# Side-chain swaps in a minibinder against a Rheinheimera DUF3630 family protein

The target was a DUF3630 family protein from Rheinheimera.

Target sequence: MSQPLQVTAFHVSTVYVNSGHVKKALAEQIPERLLLTPRVPATFADPFEPLKAWLQNINEFSQIQPEQGADWIQIRFYFQTQPFCLHYEHYSDCYWIDADSQASLVLLSQLAGFIASIEHNHRLSQP

Starting binder sequence: NRMRRLLRRIILRMEKYGFISEDEMMDALEELATLETEEDFEDFNEKLSIMRLEGKLAAERAAAQ

A model of the two together, with the target as the first chain:
């Protein structure tokens, strides 16, 4: 069993509603979900415990409800009182966050910025 | 280097699961071989993540038709 990463950070990217063409002007793009990329690939081990630990170590995330099946992980949580779900699929090896309400969709940009700020602050505090 | 070994395994798995073609896998392996810095590897890892997500979304759109 691999040790949970104490300093795991994600590169966060916004995925927009547009039909897969990223050449469109940014002003026409509406956020749909966040893509998370682990800074250090962890494809050798089941990411359930590391993902759970990552969420649990962030005070701004609450009501953390981890769930997993054979091929997937879904960890629901709240940010600024709105529901989100962190997903992982073994098949695609993808990590992403869906907004679980319309109010959550409005917060996606704020959530992305917050996650990015955690990554930056964590790196600065490293010995 | 560990990052190179990890990313190589990800590329092989992406082809195995059909997210990229054999030719795209070979191109990705070639690019991986040119990387030198930690930032290079982190940027490449993100590129691979985007490719997997785009492939997942494309498959979902195809199934909806």
């Amino acid at each position: 069993m691999s040790q949970p990463l104490q300093v795991t950070a994600f590169h966060v990217s916004t995925v927009y509603v547009n039909s897969g063409h990223v050449k469109k002007a940014l002003a026409e793009q509406i956020p749909e979900r966040l893509l998370l990329t682990p800074r250090v690939p962890a494809t050798f081990a089941d990411p359930f415990e590391p993902l759970k630990a990552w969420l649990q170590n962030i005070n701004e995330f609450s009501q953390i409800q981890p769930e997993q099946g054979a091929d997937w992980i879904q960890i629901r949580f709240y940010f600024q009182t709105q529901p989100f779900c962190l997903h992982y699929e073994h098949y695609s090896d993808c990590y992403w966050i869906d907004a679980d309400s319309q109010a959550s969709l409005v917060l996606l940009s704020q959530l992305a910025g917050f996650i990015a700020s955690i990554e930056h602050n964590h790196r600065l505090s490293q010995p | 280097n560990r990052m190179r070994r990890l990313l190589r395994r990800i590329i092989l798995r992406m082809e195995k699961y059909g997210f990229i073609s054999e030719d795209e896998m070979m191109d990705a392996l070639e690019e991986l071989a040119t990387l030198e810095t930690e930032e290079d590897f982190e940027d490449f890892n993100e590129k691979l993540s985007i490719m997997r997500l785009e492939g997942k979304l494309a498959a979902e759109r195809a199934a909806a038709q």

All structures and binding outcomes here were predicted by computation, and none was measured.

## 1. Y17A and E46I

After Y17A and E46I, the binder was predicted to hold the target far more tightly than the starting design did. In binder helix 3, E46 had rested against target H11 and hydrogen-bonded to target S13. Isoleucine lay against target H11 and T37, suggesting that this strand surface suited a nonpolar side chain.

In binder helix 1, Y17A removed a contact with target Y91, and R13 lost its hydrogen bond to the backbone of target H90. Neither swap was tested alone, so the credit could not be divided. Both were carried forward in the best design so far.

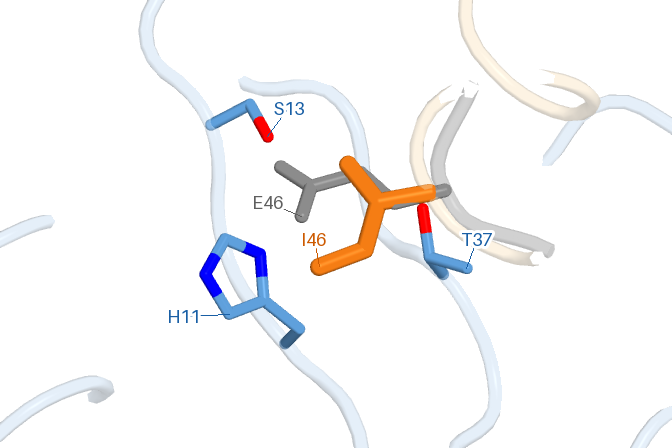
E46I beside target H11, S13 and T37, with the old side chain in gray, the new one in orange and target residues in blue. The close-ups each come from a single predicted structure, whose polar contacts are dashed; some don't hold up in repeat predictions, and the text doesn't count them.

## 2. L6F and F19V

The design with L6F and F19V was predicted to bind more weakly than the best design so far. In binder helix 1, L6 had touched target P41 and T43, whereas phenylalanine reached only P41. In the binder's loop, F19 had leaned on target Y91 and S92, and the shorter valine found no lasting partner. Either loss could have mattered, and both swaps were dropped.

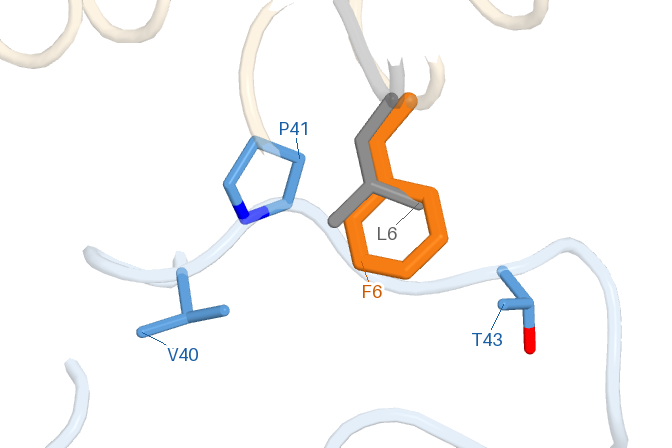
L6F with target V40, P41 and T43.

## 3. I46N and R52L

Judged against the best design so far, the modelled hold of the I46N and R52L design was far looser. Binder R52, in helix 3, had hydrogen-bonded to the backbone of target S92 and D93 and formed a salt bridge with D93. A leucine side chain can do neither, while I46N put a polar group where isoleucine had met target H11 and T37. The binder could not be placed reliably, so its new contacts were unknown. Neither swap was kept.

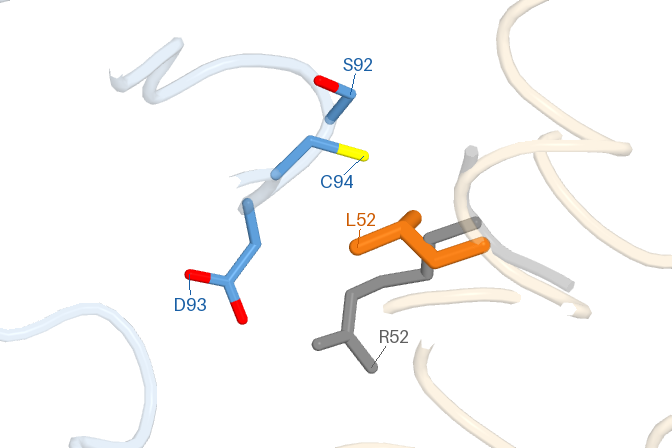
Superposed view of R52L with target S92, D93 and C94.

## 4. R52Q

In this model, R52Q appeared to leave the binder far worse at binding the target. Glutamine can donate hydrogen bonds, but it is shorter than arginine and has no charge to pair with target D93. No dependable binding position emerged, which suggested that the arginine had anchored the interface. It was retained.

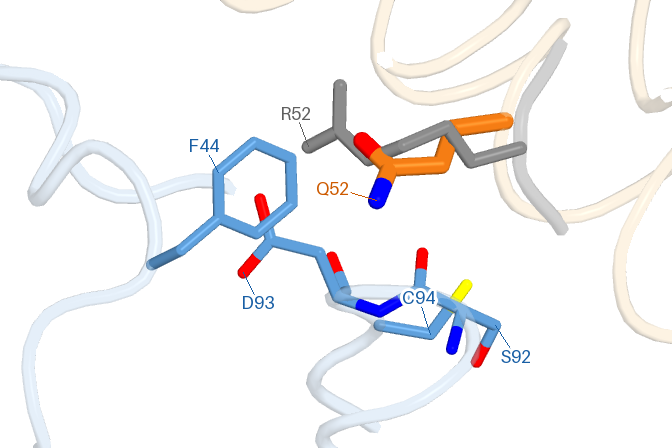
Superposed view of R52Q with target F44, S92, D93 and C94.

## 5. F19V and R52Q

Here F19V and R52Q were examined together, and predicted binding was greatly diminished. Binder Q52 kept a hydrogen bond to the backbone of target S92 but none of the arginine's contacts with target D93. Binder V19 lost touch with target Y91 and S92. Since R52Q alone had been very costly, the valine's share was unclear. Both were discarded.

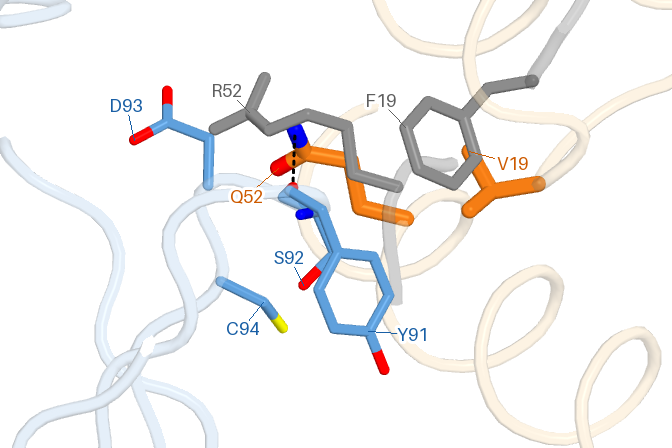
R52Q and F19V with target Y91, S92, D93 and C94.

## 6. R13Y

After R13Y, the binder was expected to hold the target far more loosely than the best design so far. Binder R13, in helix 1, had only grazed target T43. Tyrosine made no consistent contact, and the binder shifted on the target. The loss of so faint a contact did not explain so large an effect. The swap was dropped.

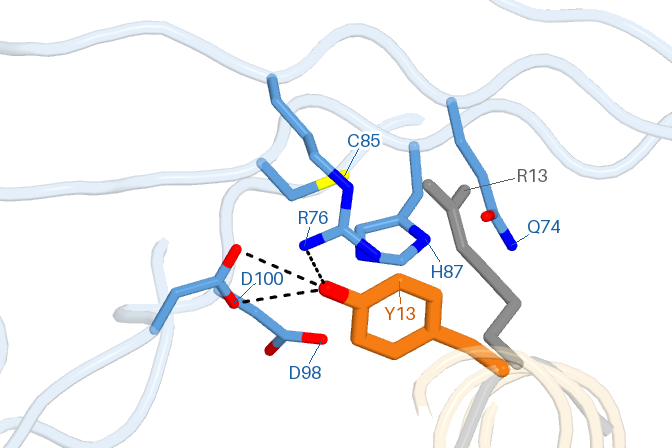
Superposed view of R13Y with target Q74, R76, C85, H87, D98 and D100.

## 7. L57K

The L57K design was computed to bind more weakly than the best design so far. Binder L57, in helix 3, had brushed target R33, and lysine instead hydrogen-bonded to target S19. A positive charge near that arginine may have cost more than the new bond returned. Leucine stayed.

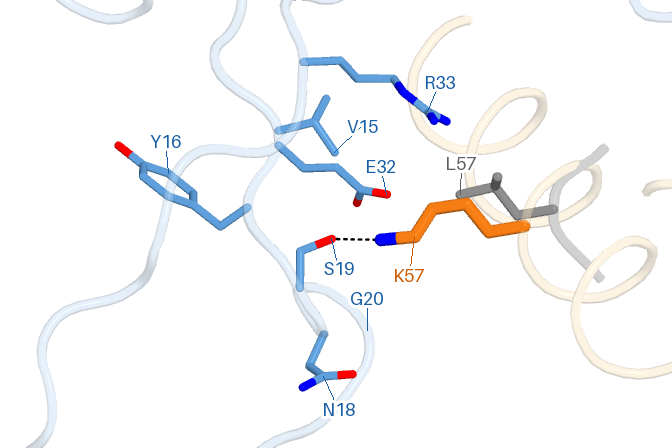
L57K with target V15, S19, E32 and R33.

## 8. F19Y

Compared with the best design so far, the F19Y design's predicted hold was looser. Binder F19 had contacted target Y91 and S92, while tyrosine met only S92. Its added hydroxyl may have been awkward to accommodate against this target loop without a hydrogen-bond partner. The swap was not kept.

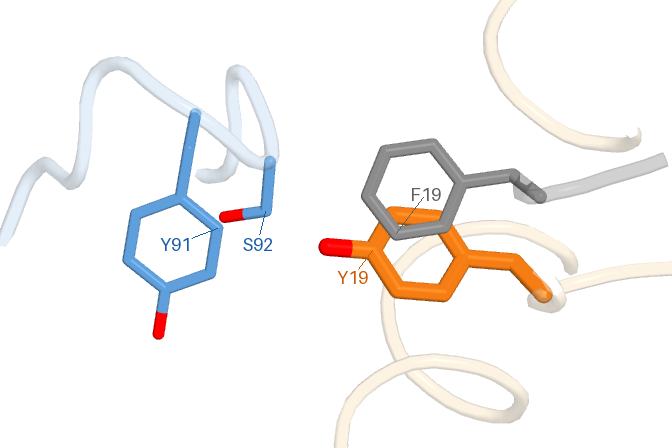
F19Y with target Y91 and S92.

## 9. E54P

In the model, E54P appeared to make the binder worse at binding. Binder E54 had only skimmed target G20 and H21. Proline contacted target C94 and W96 and made a backbone hydrogen bond to target R33.

Contacts also changed elsewhere: binder A17 reached target Y91, but the salt bridges from binder R52 to target D93 and from binder K56 to target E89 disappeared. Proline may have distorted helix 3 and pulled these charge pairs apart. It was discarded.

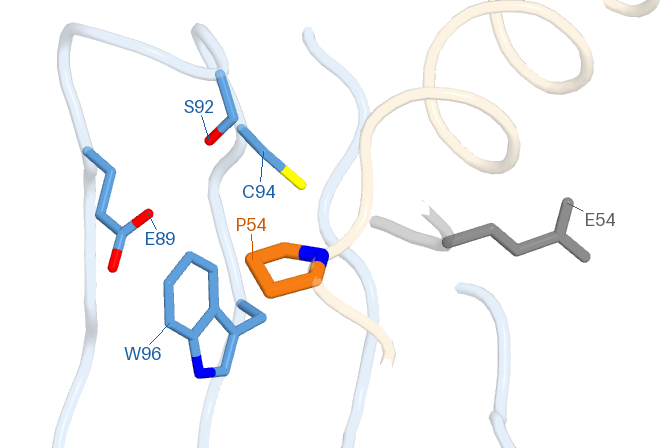
Superposed view of E54P with target E89, S92, C94 and W96.

## 10. R52F

When R52F was examined, computed binding fell sharply. Phenylalanine offered bulk, but neither the charge nor the hydrogen-bond donors that arginine had presented to target S92 and D93. The binder's placement was too uncertain to assign new contacts, and arginine stayed.

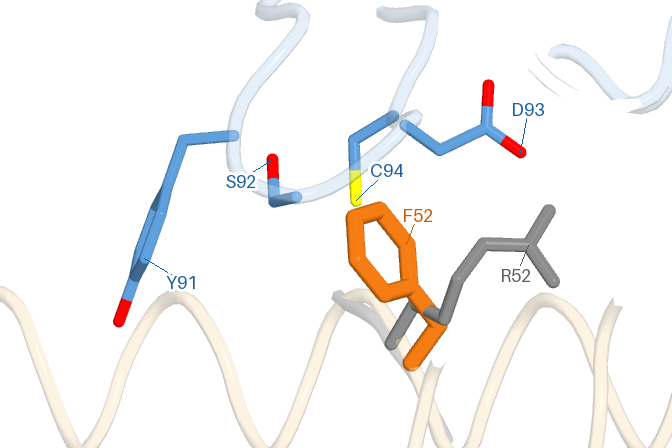
Superposed view of R52F with target Y91, S92, D93 and C94.

## 11. R52K

After R52K, the binder was predicted to hold on more loosely than the best design so far. Lysine preserved the salt bridge and backbone hydrogen bond with target D93 and touched target C94, but lost the bond to the backbone of target S92.

The penalty was smaller than with glutamine or phenylalanine. This suggested that charge supplied part of the benefit, and that arginine's branched tip added more by reaching neighbouring backbone oxygens. Lysine was not adopted.

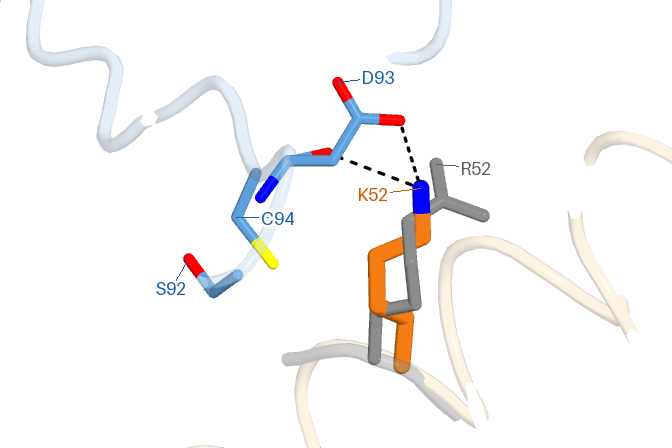
R52K with target S92, D93 and C94.

## 12. R13N and L53I

The design carrying R13N and L53I was predicted to bind far more weakly than the best design so far. In binder helix 3, I53 kept the leucine's contact with target L35 and added target C94. However, binder N13 had no stable partner, and binder R52 lost its salt bridge to target D93. That loss may have driven the result, though it could not be assigned to either swap. Both were dropped.

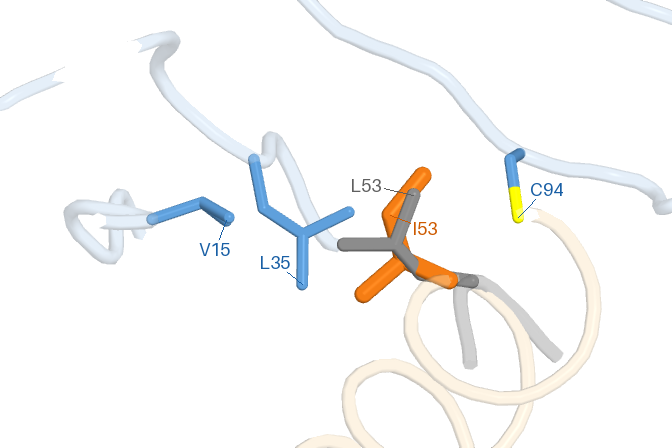
L53I with target V15, L35 and C94.

## 13. I50E and L53F

Judged against the best design so far, the modelled hold of the I50E and L53F design was firmer. Both original helix 3 side chains had rested on target L35. Binder F53 spread across target V15, R33, L35, C94 and W96, a largely nonpolar strand patch that plausibly suited a broad aromatic ring.

Binder E50 lay against target V22 and L35 and hydrogen-bonded to target S13, while binder E42 gained contact with target R39. Either swap could have supplied the gain, and both were carried forward.

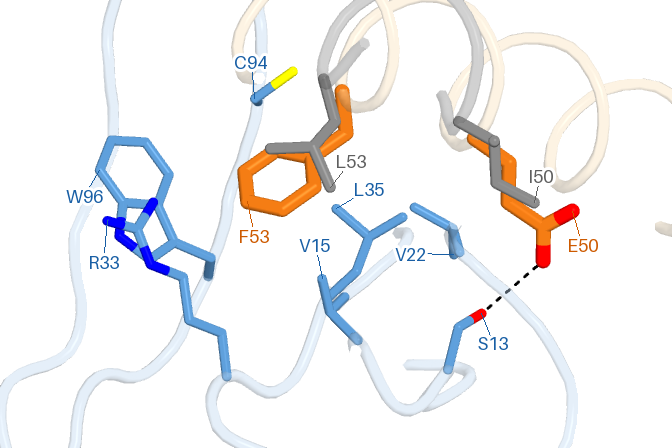
L53F and I50E with target S13, V15, V22, R33, L35, C94 and W96.

## 14. F19L and E50P

In this model, F19L with E50P appeared to leave the binder worse at binding. Binder L19 still met target Y91 and S92. Binder P50 kept target L35 but gave up target V22 and the hydrogen bond to target S13.

Binder R52 also lost its salt bridge, and binder E60 came close to the like-charged target E89. A proline disturbing helix 3 was the likelier cause. The pair was not kept.

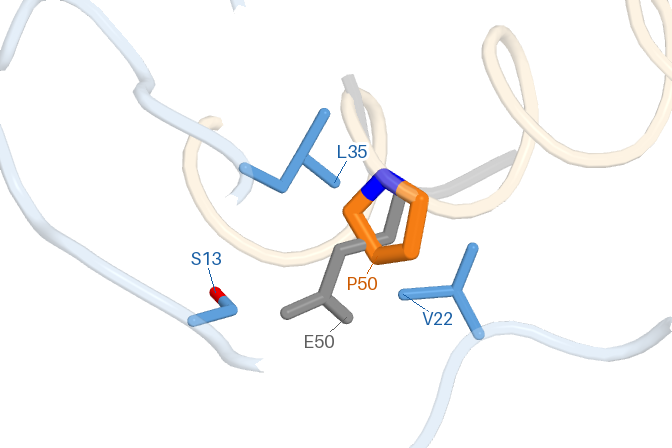
E50P with target S13, V22 and L35.

## 15. I10Y and E39A

Here I10Y and E39A were examined, and expected binding was much reduced. Binder I10, in helix 1, had lightly touched target P41. Tyrosine pressed against target P41 and D93 and hydrogen-bonded to D93, while binder R52 lost its packing there, so the two may have competed.

In binder helix 3, E39A removed a marginal contact with target R123. Binder I46 also parted from target T37, and binder E60 approached target E89. The swaps' effects could not be separated, and both were discarded.

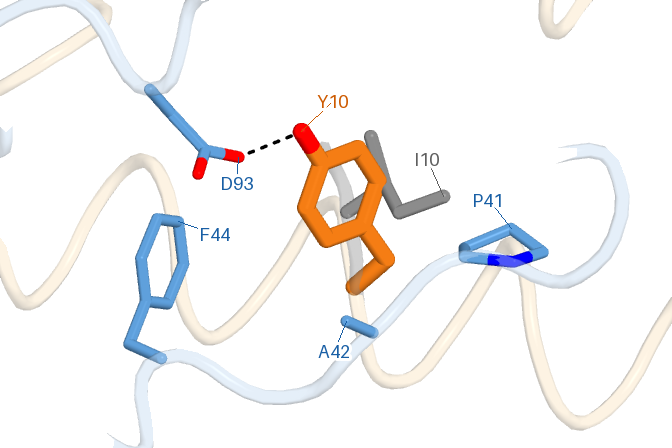
Superposed view of I10Y with target P41, A42, F44 and D93.

## 16. F19N and K56W

After F19N and K56W, the binder was predicted to hold on about as tightly as the best design so far. In binder helix 3, W56 traded the lysine's salt bridge with target E89 for packing across target E89, S92 and W96. Binder N19 only grazed target Y91 and S92, and binder E50 lost its hydrogen bond to target S13. The large ring may have offset these losses. Neither swap was adopted.

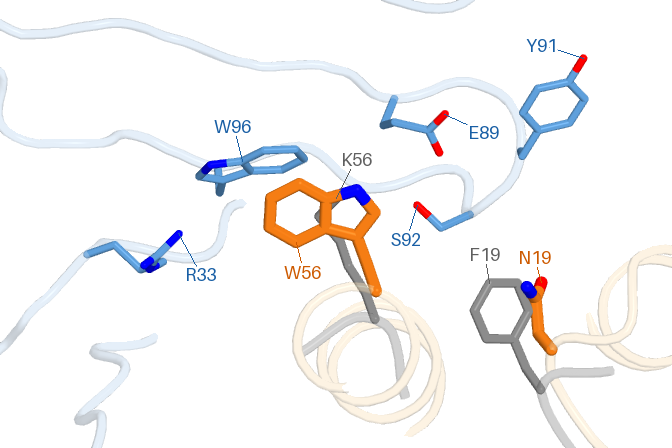
K56W and F19N with target R33, E89, Y91, S92 and W96.

## 17. F19L

Evaluated alone, F19L gave a binder predicted to bind more strongly than the best design so far. Leucine kept contact with target S92 but not Y91. Binder R52 and K56 both gained contact with target C94, while binder L7 left target P41.

A smaller, still nonpolar loop residue may have let helix 3 settle more snugly. The result also pointed to E50P as the liability in design 14. F19L was carried forward.

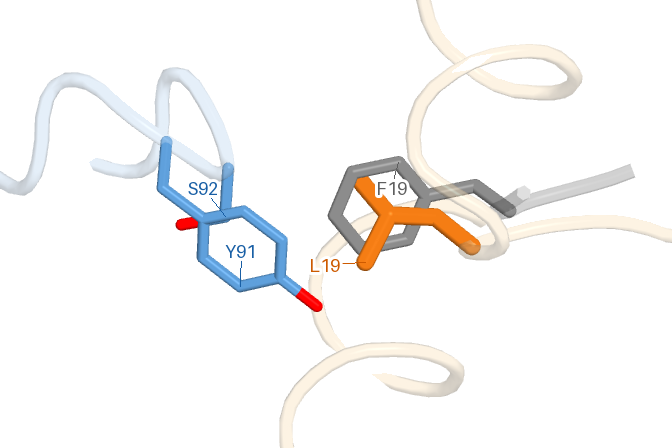
F19L with target Y91 and S92.

## 18. A17K

Against the best design so far, the A17K design's computed hold was neither firmer nor looser. Binder A17 had scarcely reached target Y91, whereas lysine lay along it and hydrogen-bonded to its backbone. Binder R52 lost contact with target C94, which, along with the cost of ordering a flexible lysine, may have cancelled the gain. Alanine stayed.

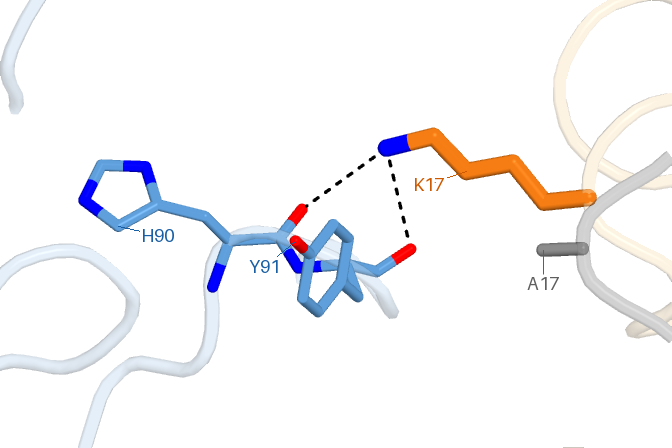
A17K with target H90 and Y91.

## 19. N45Y

In the model, N45Y appeared to leave the binder worse at binding. Binder N45, in helix 3, had touched target P41 and hydrogen-bonded to the backbone of target P38. Tyrosine did both and added packing against target T37 and P38, so its own contacts did not explain the decline. Binder E60 moved near target E89, and repulsion may have contributed. The swap was dropped.

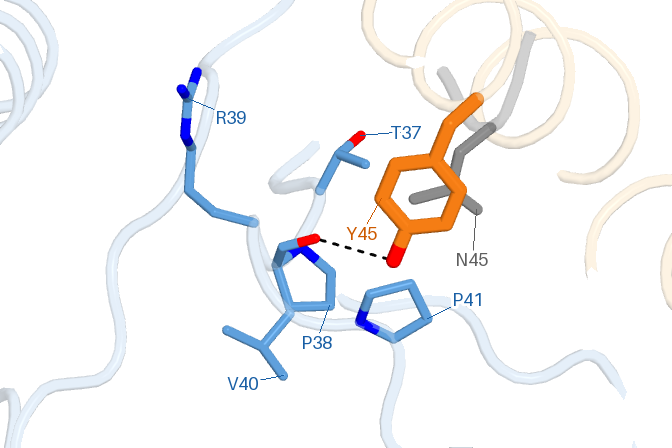
N45Y with target T37, P38, R39, V40 and P41.

## The final design and what the target favored

Design 17 was the best overall, carrying Y17A, F19L, E46I, I50E and L53F. It was predicted to bind far more strongly than the starting design, with a confidently modelled interface.

Final binder sequence: NRMRRLLRRIILRMEKAGLISEDEMMDALEELATLETEEDFEDFNIKLSEMRFEGKLAAERAAAQ

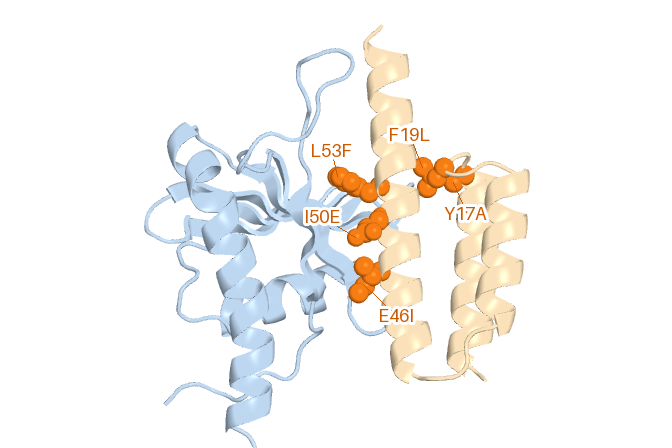
The whole final complex, with the target in pale blue, the binder in pale orange and side chains that differ from the start as orange spheres.

The predictions favored an interface carried by binder helix 3. The clearest preference was arginine at binder position 52, pairing with the charge and backbone of target D93. Isoleucine at 46 against target H11 and T37, glutamate at 50 bonding to target S13, and phenylalanine at 53 over target V15, L35, C94 and W96 were also favored, although each arrived with another swap.

Small polar residues at binder positions 45 and 49 hydrogen-bonded to target P38 and T37 respectively, though 49 was never varied. Binder K56 paired with target E89, and tryptophan there was tolerated alongside F19N. At binder loop position 19, beside target S92, leucine was favored over phenylalanine and tyrosine.

The predictions disfavored replacing binder R52 or R13, placing proline in helix 3, and introducing tyrosine at 45 or lysine at 57. Added contacts did not pay off in designs that lost the salt bridge between binder R52 and target D93.